Scientist: The starting design is a 65-residue minibinder against a DUF6036 domain-containing protein from Gemmatimonadota.

The target sequence is: MTDSTSRLSAVCGLLNAAGAEYVVVGGFAVALHGVIRATKDVDVLIEPSAKNAARVLSGLQGLKWGIAAELDPVALASRPITIIGDDPRVDVLTIAWSVRYADVVHTMLRTEIDGVEVPYLDLESLIRSKQTGRLQDQADVEQLEIIARLRDGPSAM

The binder starts as: RPPRLVPAFWYRRAADGSLVQAPGFKDQRTGTLYFDVPADAEDLIGLTEEQMEELFSPEQLALLR

Modelled complex:
């Protein structure tokens, strides 16, 4: 069990226990699709209501420094990016480039890590979320597109 | 069409245990995060109020408060 996946399952376990509506995006979502890369920060895209934001903060207050207990759910729900510098660091997004939670709620994938359910972006939505032009995102998209082609497979001859 | 600069809000614990909040921006094309306007930040240093109003909507500016 790697230290990185333990951080992911710890965050998701807290969010699940709080009943939060979220999906893992960013580097961990890339890793869950089979791209080998180091990633430490947990990026989550949330349903952007104040009610859900309160659930998100209620879950994340269980992290080491308890930063989320002092945050405003109305502000969290209204801001594109909130960086909670706890341990692990959790970036809470209401939009991932062009992708919103409502776009993916019916297409997101689920896996299990250490008995914890982890919802993460489907491959197409993840590629869309990384069309930023940033070099790391371009590198990720290149690898994800290879995986997409292998999953579809060439026709038998 | 997503904007290049997006509001971002950073929270951390200071050494004395107090909560530090730093409103700022993310440049989505470079991944660079700007918090407070440091003298040596290349992309956001020296923006006037007029330039900020040209780059951001009133709703985005309100989020930066």
């Amino acid at each position: 069990m790697t230290d990185s996946t333990s951080r992911l399952s710890a965050v998701c376990g807290l969010l699940n226990a709080a009943g939060a509506e979220y999906v893992v995006v960013g580097g961990f979502a890339v890793a869950l699709h089979g791209v080998i890369r180091a990633t430490k920060d947990v990026d989550v895209l949330i349903e952007p209501s104040a009610k859900n934001a309160a659930r998100v903060l209620s879950g994340l207050q269980g992290l080491k420094w308890g930063i989320a207990a002092e945050l405003d759910p109305v502000a969290l729900a209204s801001r594109p990016i909130t960086i909670i510098g706890d341990d692990p660091r959790v970036d809470v997004l209401t939009i991932a480039w062009s992708v919103r939670y409502a776009d993916v709620v019916h297409t997101m994938l689920r896996t299990e890590i250490d008995g914890v359910e982890v919802p993460y972006l489907d491959l197409e939505s993840l590629i869309r979320s990384k069309q930023t032009g940033r070099l790391q995102d371009q590198a990720d998209v290149e690898q994800l597109e290879i995986i997409a082609r292998l999953r579809d497979g060439p026709s038998a001859m | 069409r997503p904007p290049r600069l997006v509001p971002a809000f950073w929270y951390r614990r200071a050494a004395d245990g107090s909560l530090v909040q730093a409103p700022g921006f993310k440049d989505q094309r470079t991944g660079t995060l700007y918090f407070d306007v440091p003298a040596d930040a290349e992309d956001l240093i020296g923006l006037t109020e007029e330039q900020m109003e040209e780059l951001f909507s009133p709703e985005q500016l309100a989020l930066l408060r």

How does it sit?

Colleague: Every structure and binding effect here is a computed prediction, with no measurement behind it. The binder's first strand pairs with a target strand, Phe9 and Tyr11 making backbone hydrogen bonds to the target's Ile81, Ile83 and Gly85. On one side, the binder's Arg13 and Leu19 meet the target's Ile67 and Glu70. Elsewhere, its Pro2 and Gln28 rest against the target's Trp97.

Scientist: The first round tries Phe9 to Gln and Arg13 to Leu. Phe9 lies against the target's Arg79. Arg13 touches the target's Trp65 and Ile67, hydrogen-bonds to the Trp65 backbone and forms a salt bridge with Glu70. What happens?

Colleague: The pair ranks worse, and the start stays. No reliable pose emerges, so new contacts are unknown. Leucine cannot supply arginine's charge or side-chain hydrogen bonds, and glutamine has no ring, so either swap could be responsible.

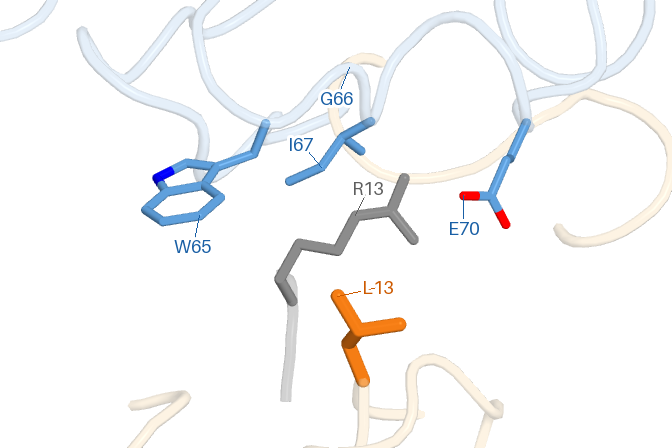
Arg13 to Leu, overlaid on the earlier pose near the target's Trp65, Ile67 and Glu70, with the old side chain gray, the new one orange and target residues blue. Dashes in these pictures mark polar contacts in a single prediction; the text counts only contacts that most of the models share.

Scientist: Next come Arg29 to Asn and Leu63 to Trp. Arg29, in a loop, only brushes the target's Thr132, Gly133 and Arg134, while Leu63, in the second helix, has no lasting target contact.

Colleague: These are predicted to be harmful and are dropped. The binder's placement becomes uncertain, which such light contacts don't explain.

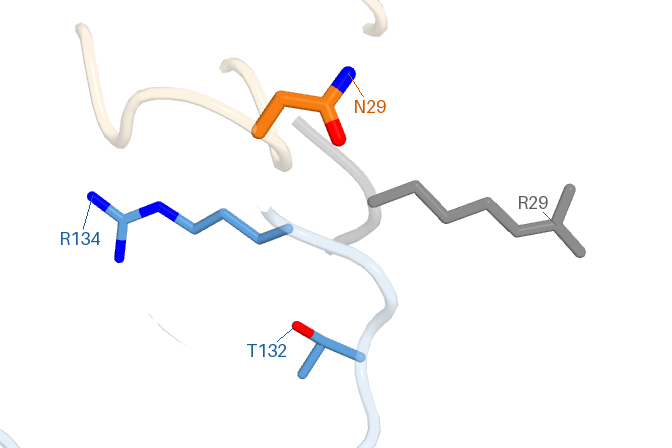
Arg29 to Asn, overlaid on the earlier pose near the target's Thr132 and Arg134.

Scientist: What about Phe9 to Leu with Arg13 to His? Again, these are the residues facing the target's Arg79 and Glu70, respectively.

Colleague: That combination is computed to be unfavorable, with no dependable pose, and we keep the start. Histidine is shorter than arginine and mostly uncharged, so it may not sustain the salt bridge, though its effect can't be separated from the leucine's.

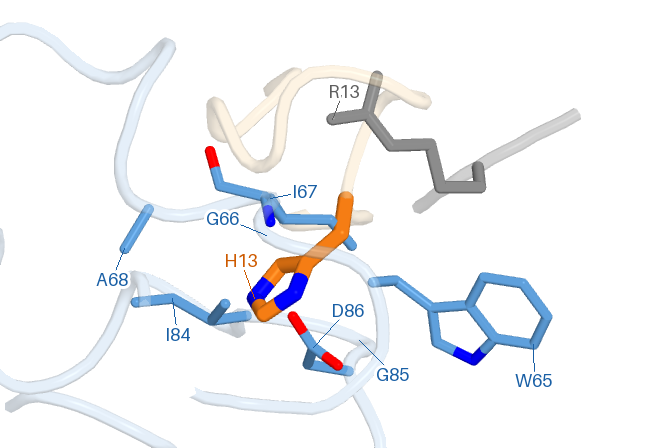
Arg13 to His, overlaid on the earlier pose near the target's Trp65, Gly66 and Ile67.

Scientist: Now Phe9 to Trp alone, replacing the ring beside the target's Arg79 with a larger one.

Colleague: It is predicted to destabilize the complex and isn't kept. The binder has no well-defined position. An aromatic ring generally suits an arginine neighbor, so the cause is unclear.

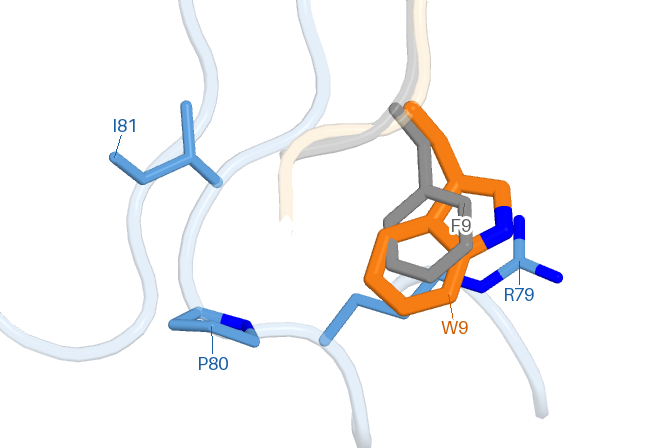
Phe9 to Trp, with the target's Arg79, Pro80 and Ile81.

Scientist: And Trp10 to Arg? That tryptophan is on the pairing strand, against the target's Ile83.

Colleague: This one ranks better and becomes the best design so far. Arg10 still leans on the target's Ile83. Its long hydrocarbon stem can probably cover the isoleucine while the charged tip stays in water, although no new contact accounts for the gain.

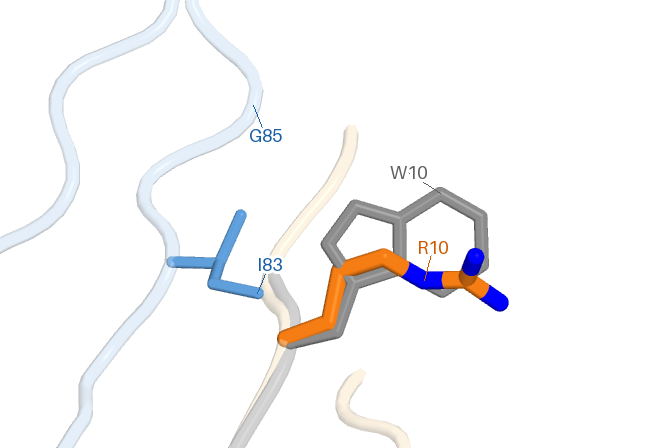
Trp10 to Arg, with the target's Ile83 and Gly85.

Scientist: With Arg10 in place, we have Phe9 to Trp and Glu42 to Asp. Phe9 contacts the target's Arg79, and Glu42 is a loop residue with no regular partner on the target.

Colleague: Together they are predicted to strengthen binding, and both carry forward. Trp9 keeps the Arg79 contact and the strand pairing. Asp42 makes no steady contact, but its neighbor Asp43 gains a salt bridge with the target's Arg89, while also nearing the like-charged Asp41 of the target. That bridge may help. Since Trp9 ranked worse alone, its value seems to depend on the surrounding sequence.

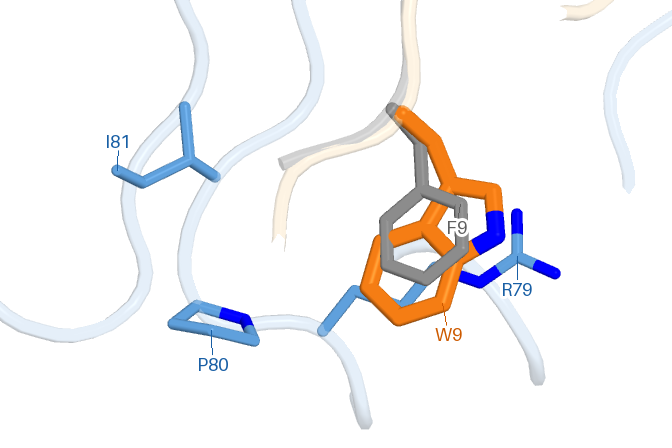
Phe9 to Trp, beside the target's Arg79, Pro80 and Ile81.

Scientist: How does Phe35 to Leu fare? Phe35, on the third strand, sits against the target's Ile83.

Colleague: It ranks far worse, so Phe35 stays. The variant can't be placed with confidence. In this version of the binder, the ring may help cover the target's Ile83 or support the binder's own sheet.

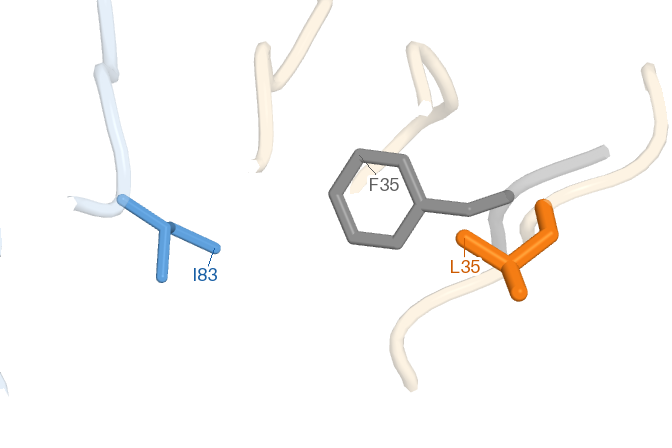
Phe35 to Leu, with the target's Ile83.

Scientist: This round pairs Trp9 to Tyr with Arg12 to Glu. Trp9 rests on the target's Arg79, and Arg12 just grazes its Ile67 and Gly85.

Colleague: The swaps are predicted to be harmless but bring no gain, so neither is adopted. Tyr9 keeps the Arg79 contact and backbone bonds, suggesting another ring can serve, and Glu12 skims Ile67. The binder's Arg29 settles against the target's Gly133, and its Asp43 leaves the target's Asp41. Meanwhile, its Val6 and Phe35 lose the target's Pro80 and Ile83, respectively. These shifts may cancel.

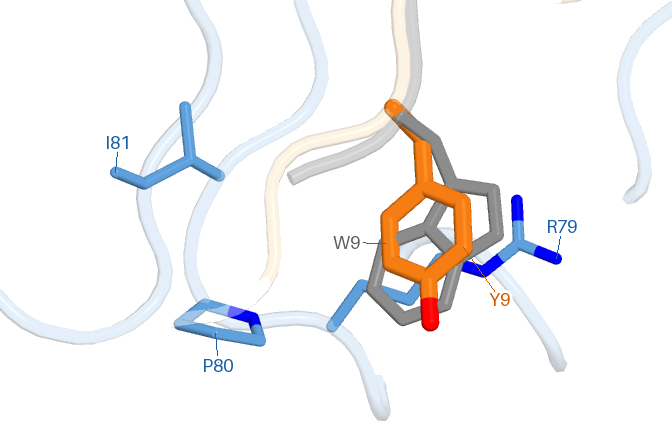
Trp9 to Tyr, with the target's Arg79, Pro80 and Ile81.

Scientist: Suppose Arg12 to Glu comes with Arg29 to Ser. Arg12 is at the fringe of the target's Ile67 and Gly85, and Arg29 now has a backbone hydrogen bond to the target's Arg134.

Colleague: That is computed to be strongly unfavorable, and both arginines stay. Glu12 keeps the faint contacts and Ser29 keeps the backbone bond, so the contacts offer no explanation. Glu12 was tolerated alongside Tyr9, which casts suspicion on Ser29 without isolating it.

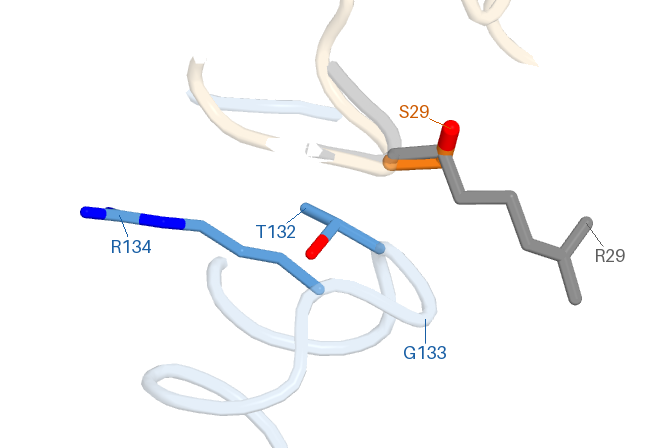
Arg29 to Ser, with the target's Thr132, Gly133 and Arg134.

Scientist: Then there are Leu44 to Ala, on the fourth strand, and Leu55 to Arg, in the first helix. Neither leucine consistently touches the target.

Colleague: They are predicted to stabilize the complex and join the best design so far. The new residues also stay off the target. Any benefit is presumably indirect, perhaps through the binder's fold or a less greasy surface.

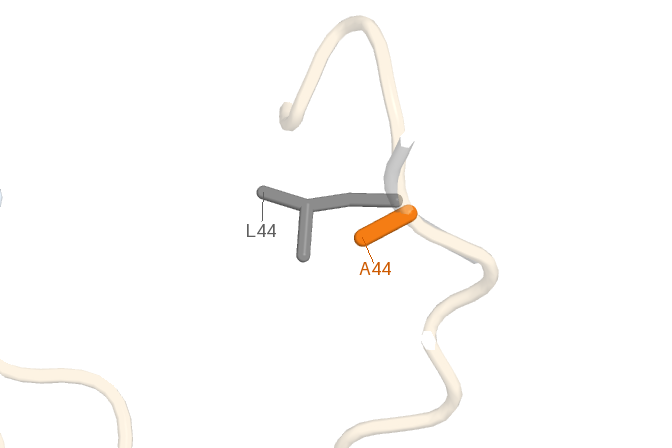
Leu44 to Ala, with no target residue near enough to draw.

Scientist: What does Glu53 to Arg do? It reverses a charge in the first helix, where the glutamate has no steady target contact.

Colleague: The ranking is essentially unchanged, and Glu53 remains. Arg53 finds no partner on the target either, which is probably why the charge matters little.

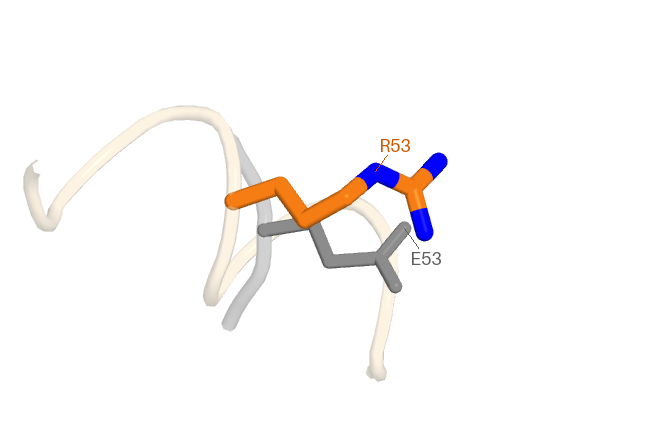
Glu53 to Arg, with no target residue close enough to show.

Scientist: Now Pro7 to Tyr, Arg29 to Ile and Gly31 to Asp. Pro7 nestles against the target's Pro80, Arg29 bonds through its backbone to the target's Arg134, and Gly31 lightly touches that same arginine.

Colleague: The set is predicted to weaken binding greatly and is discarded. There is no trustworthy pose to inspect. Proline and glycine both have unusual backbone preferences, so replacing them might distort the binder, but no single swap can be blamed.

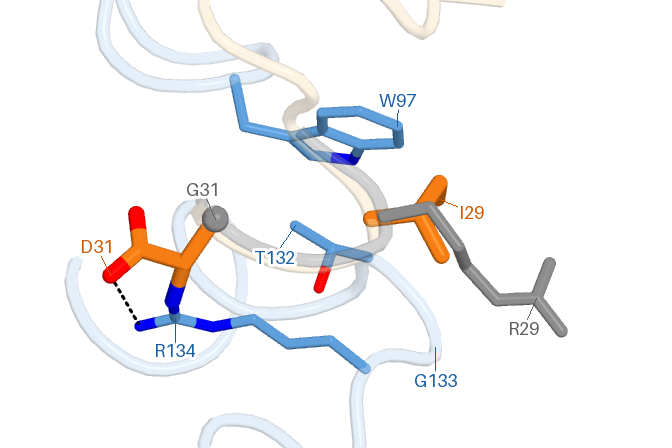
Arg29 to Ile and Gly31 to Asp, with the target's Trp97, Thr132, Gly133 and Arg134.

Scientist: Consider Arg1 to Tyr, Arg13 to Leu and Asp43 to Ser. Arg1 scarcely reaches the target's Trp97. Arg13 bonds to the backbone of the target's Trp65 and Gly66 and pairs with its Glu70, while Asp43 pairs with its Arg89.

Colleague: This variant ranks much worse, with no settled pose, and is left behind. Neither leucine nor serine can form a salt bridge, so losing those charge pairs is a plausible cause.

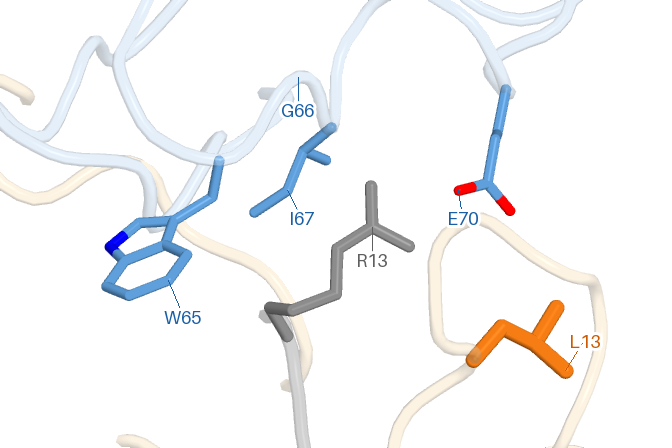
Arg13 to Leu, overlaid on the earlier pose near the target's Trp65, Gly66, Ile67 and Glu70.

Scientist: And Pro7 to Glu with Arg13 to Tyr? Pro7 meets the target's Pro80, and Arg13 spans the patch from its Trp65 to its Glu70.

Colleague: The prediction is that they are very harmful, so neither is retained. The docking is again uncertain. Tyrosine offers bulk but no positive charge for the target's Glu70. That fits the other Arg13 replacements, though each came with another swap.

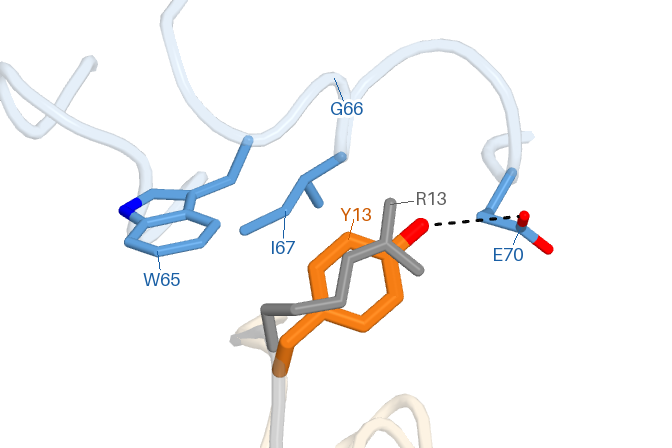
Arg13 to Tyr, with the target's Trp65, Gly66, Ile67 and Glu70.

Scientist: Another round combines Phe35 to Leu, Val37 to Asp and Leu61 to Ile. Phe35 by now only grazes the target's Ile83. Val37, in a loop, and Leu61, in the second helix, make no lasting target contact.

Colleague: The combination is computed to be favorable, giving a new best design so far. None of the new residues steadily touches the target, so contacts don't explain the gain. Leu35 ranked far worse earlier. Perhaps the ring had become dispensable as its contact faded, or the accompanying swaps compensate.

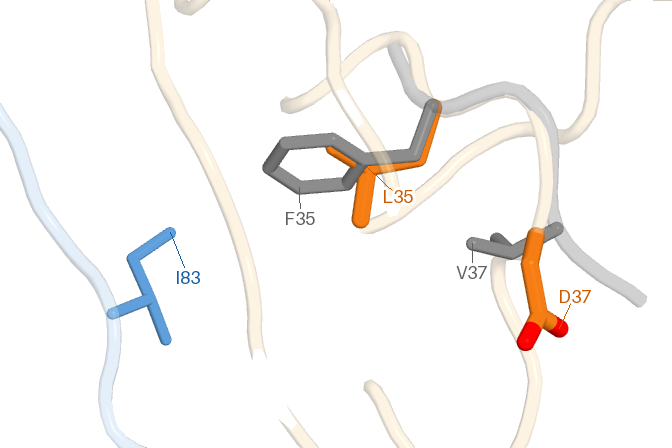
Phe35 to Leu and Val37 to Asp, with the target's Ile83.

Scientist: What of Pro2 to Leu, Pro7 to Glu and Trp9 to Leu? Pro2 lies against the target's Trp97 and Ser98, Pro7 against its Pro80, and Trp9 against its Arg79.

Colleague: They are predicted to destabilize the complex severely and are not kept. Leu2 holds Trp97 but loses Ser98, while Leu9 keeps the Arg79 contact and strand pairing. Glu7 still touches Pro80 and gains a salt bridge with Arg79, but the binder's Tyr11 loses its hydrogen bond to that arginine. The new bridge may compete with that bond, and losing the prolines or the ring could also cost something.

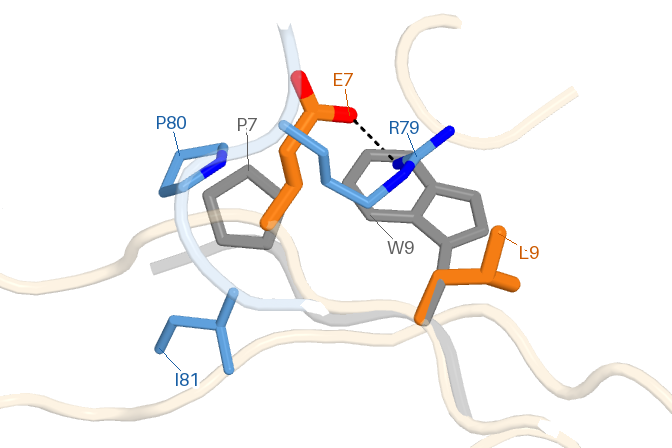
Trp9 to Leu and Pro7 to Glu, with the target's Arg79, Pro80 and Ile81.

Scientist: How about Asp43 to Pro alone? That loop aspartate forms the salt bridge with the target's Arg89.

Colleague: It ranks worse, so Asp43 stays. Pro43 has no stable target contact. The lost bridge is the likely reason, though proline may also reshape the loop.

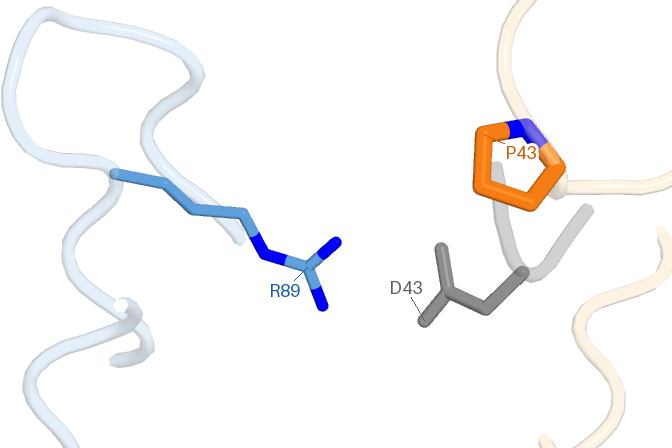
Asp43 to Pro, with the target's Arg89.

Scientist: Which design is best overall?

Colleague: The one carrying Phe9 to Trp, Trp10 to Arg, Phe35 to Leu, Val37 to Asp, Glu42 to Asp, Leu44 to Ala, Leu55 to Arg and Leu61 to Ile. It ranks far better than the start, and its predicted interface is confident.

Its sequence is: RPPRLVPAWRYRRAADGSLVQAPGFKDQRTGTLYLDDPADADDAIGLTEEQMEERFSPEQIALLR

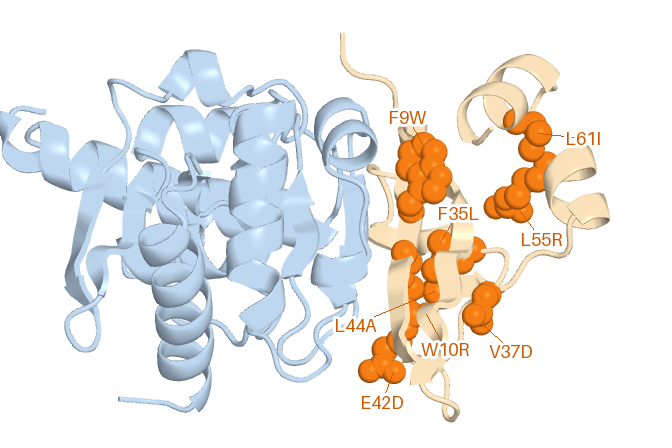
The whole final complex, with the target pale blue, the binder pale orange and side chains that differ from the start as orange spheres.

Scientist: So what does this target want from a binder?

Colleague: The predictions favor a strand that pairs with the target's Ile81 to Gly85 through binder positions 9 and 11. Beside the target's Arg79, they favor an aromatic ring at 9, depending on context, and retain the hydrogen bond from Tyr11. Arginine is preferred to tryptophan at 10, over the target's Ile83. The binder's Val6, Ala8 and Leu33 provide further nonpolar cover for that target strand.

Around it, the favored design keeps Arg13 for the target's Glu70 and Trp65 backbone, Asp43 for its Arg89, and Arg29 by its Gly133. Pro2 and Pro7 stay against the target's Trp97 and Pro80. The predictions argue against removing those charges or prolines, though only Asp43 was changed alone. Swaps away from the interface can accompany gains, but they are best judged in the full sequence, since the same swap can fare differently as the rest of the binder changes.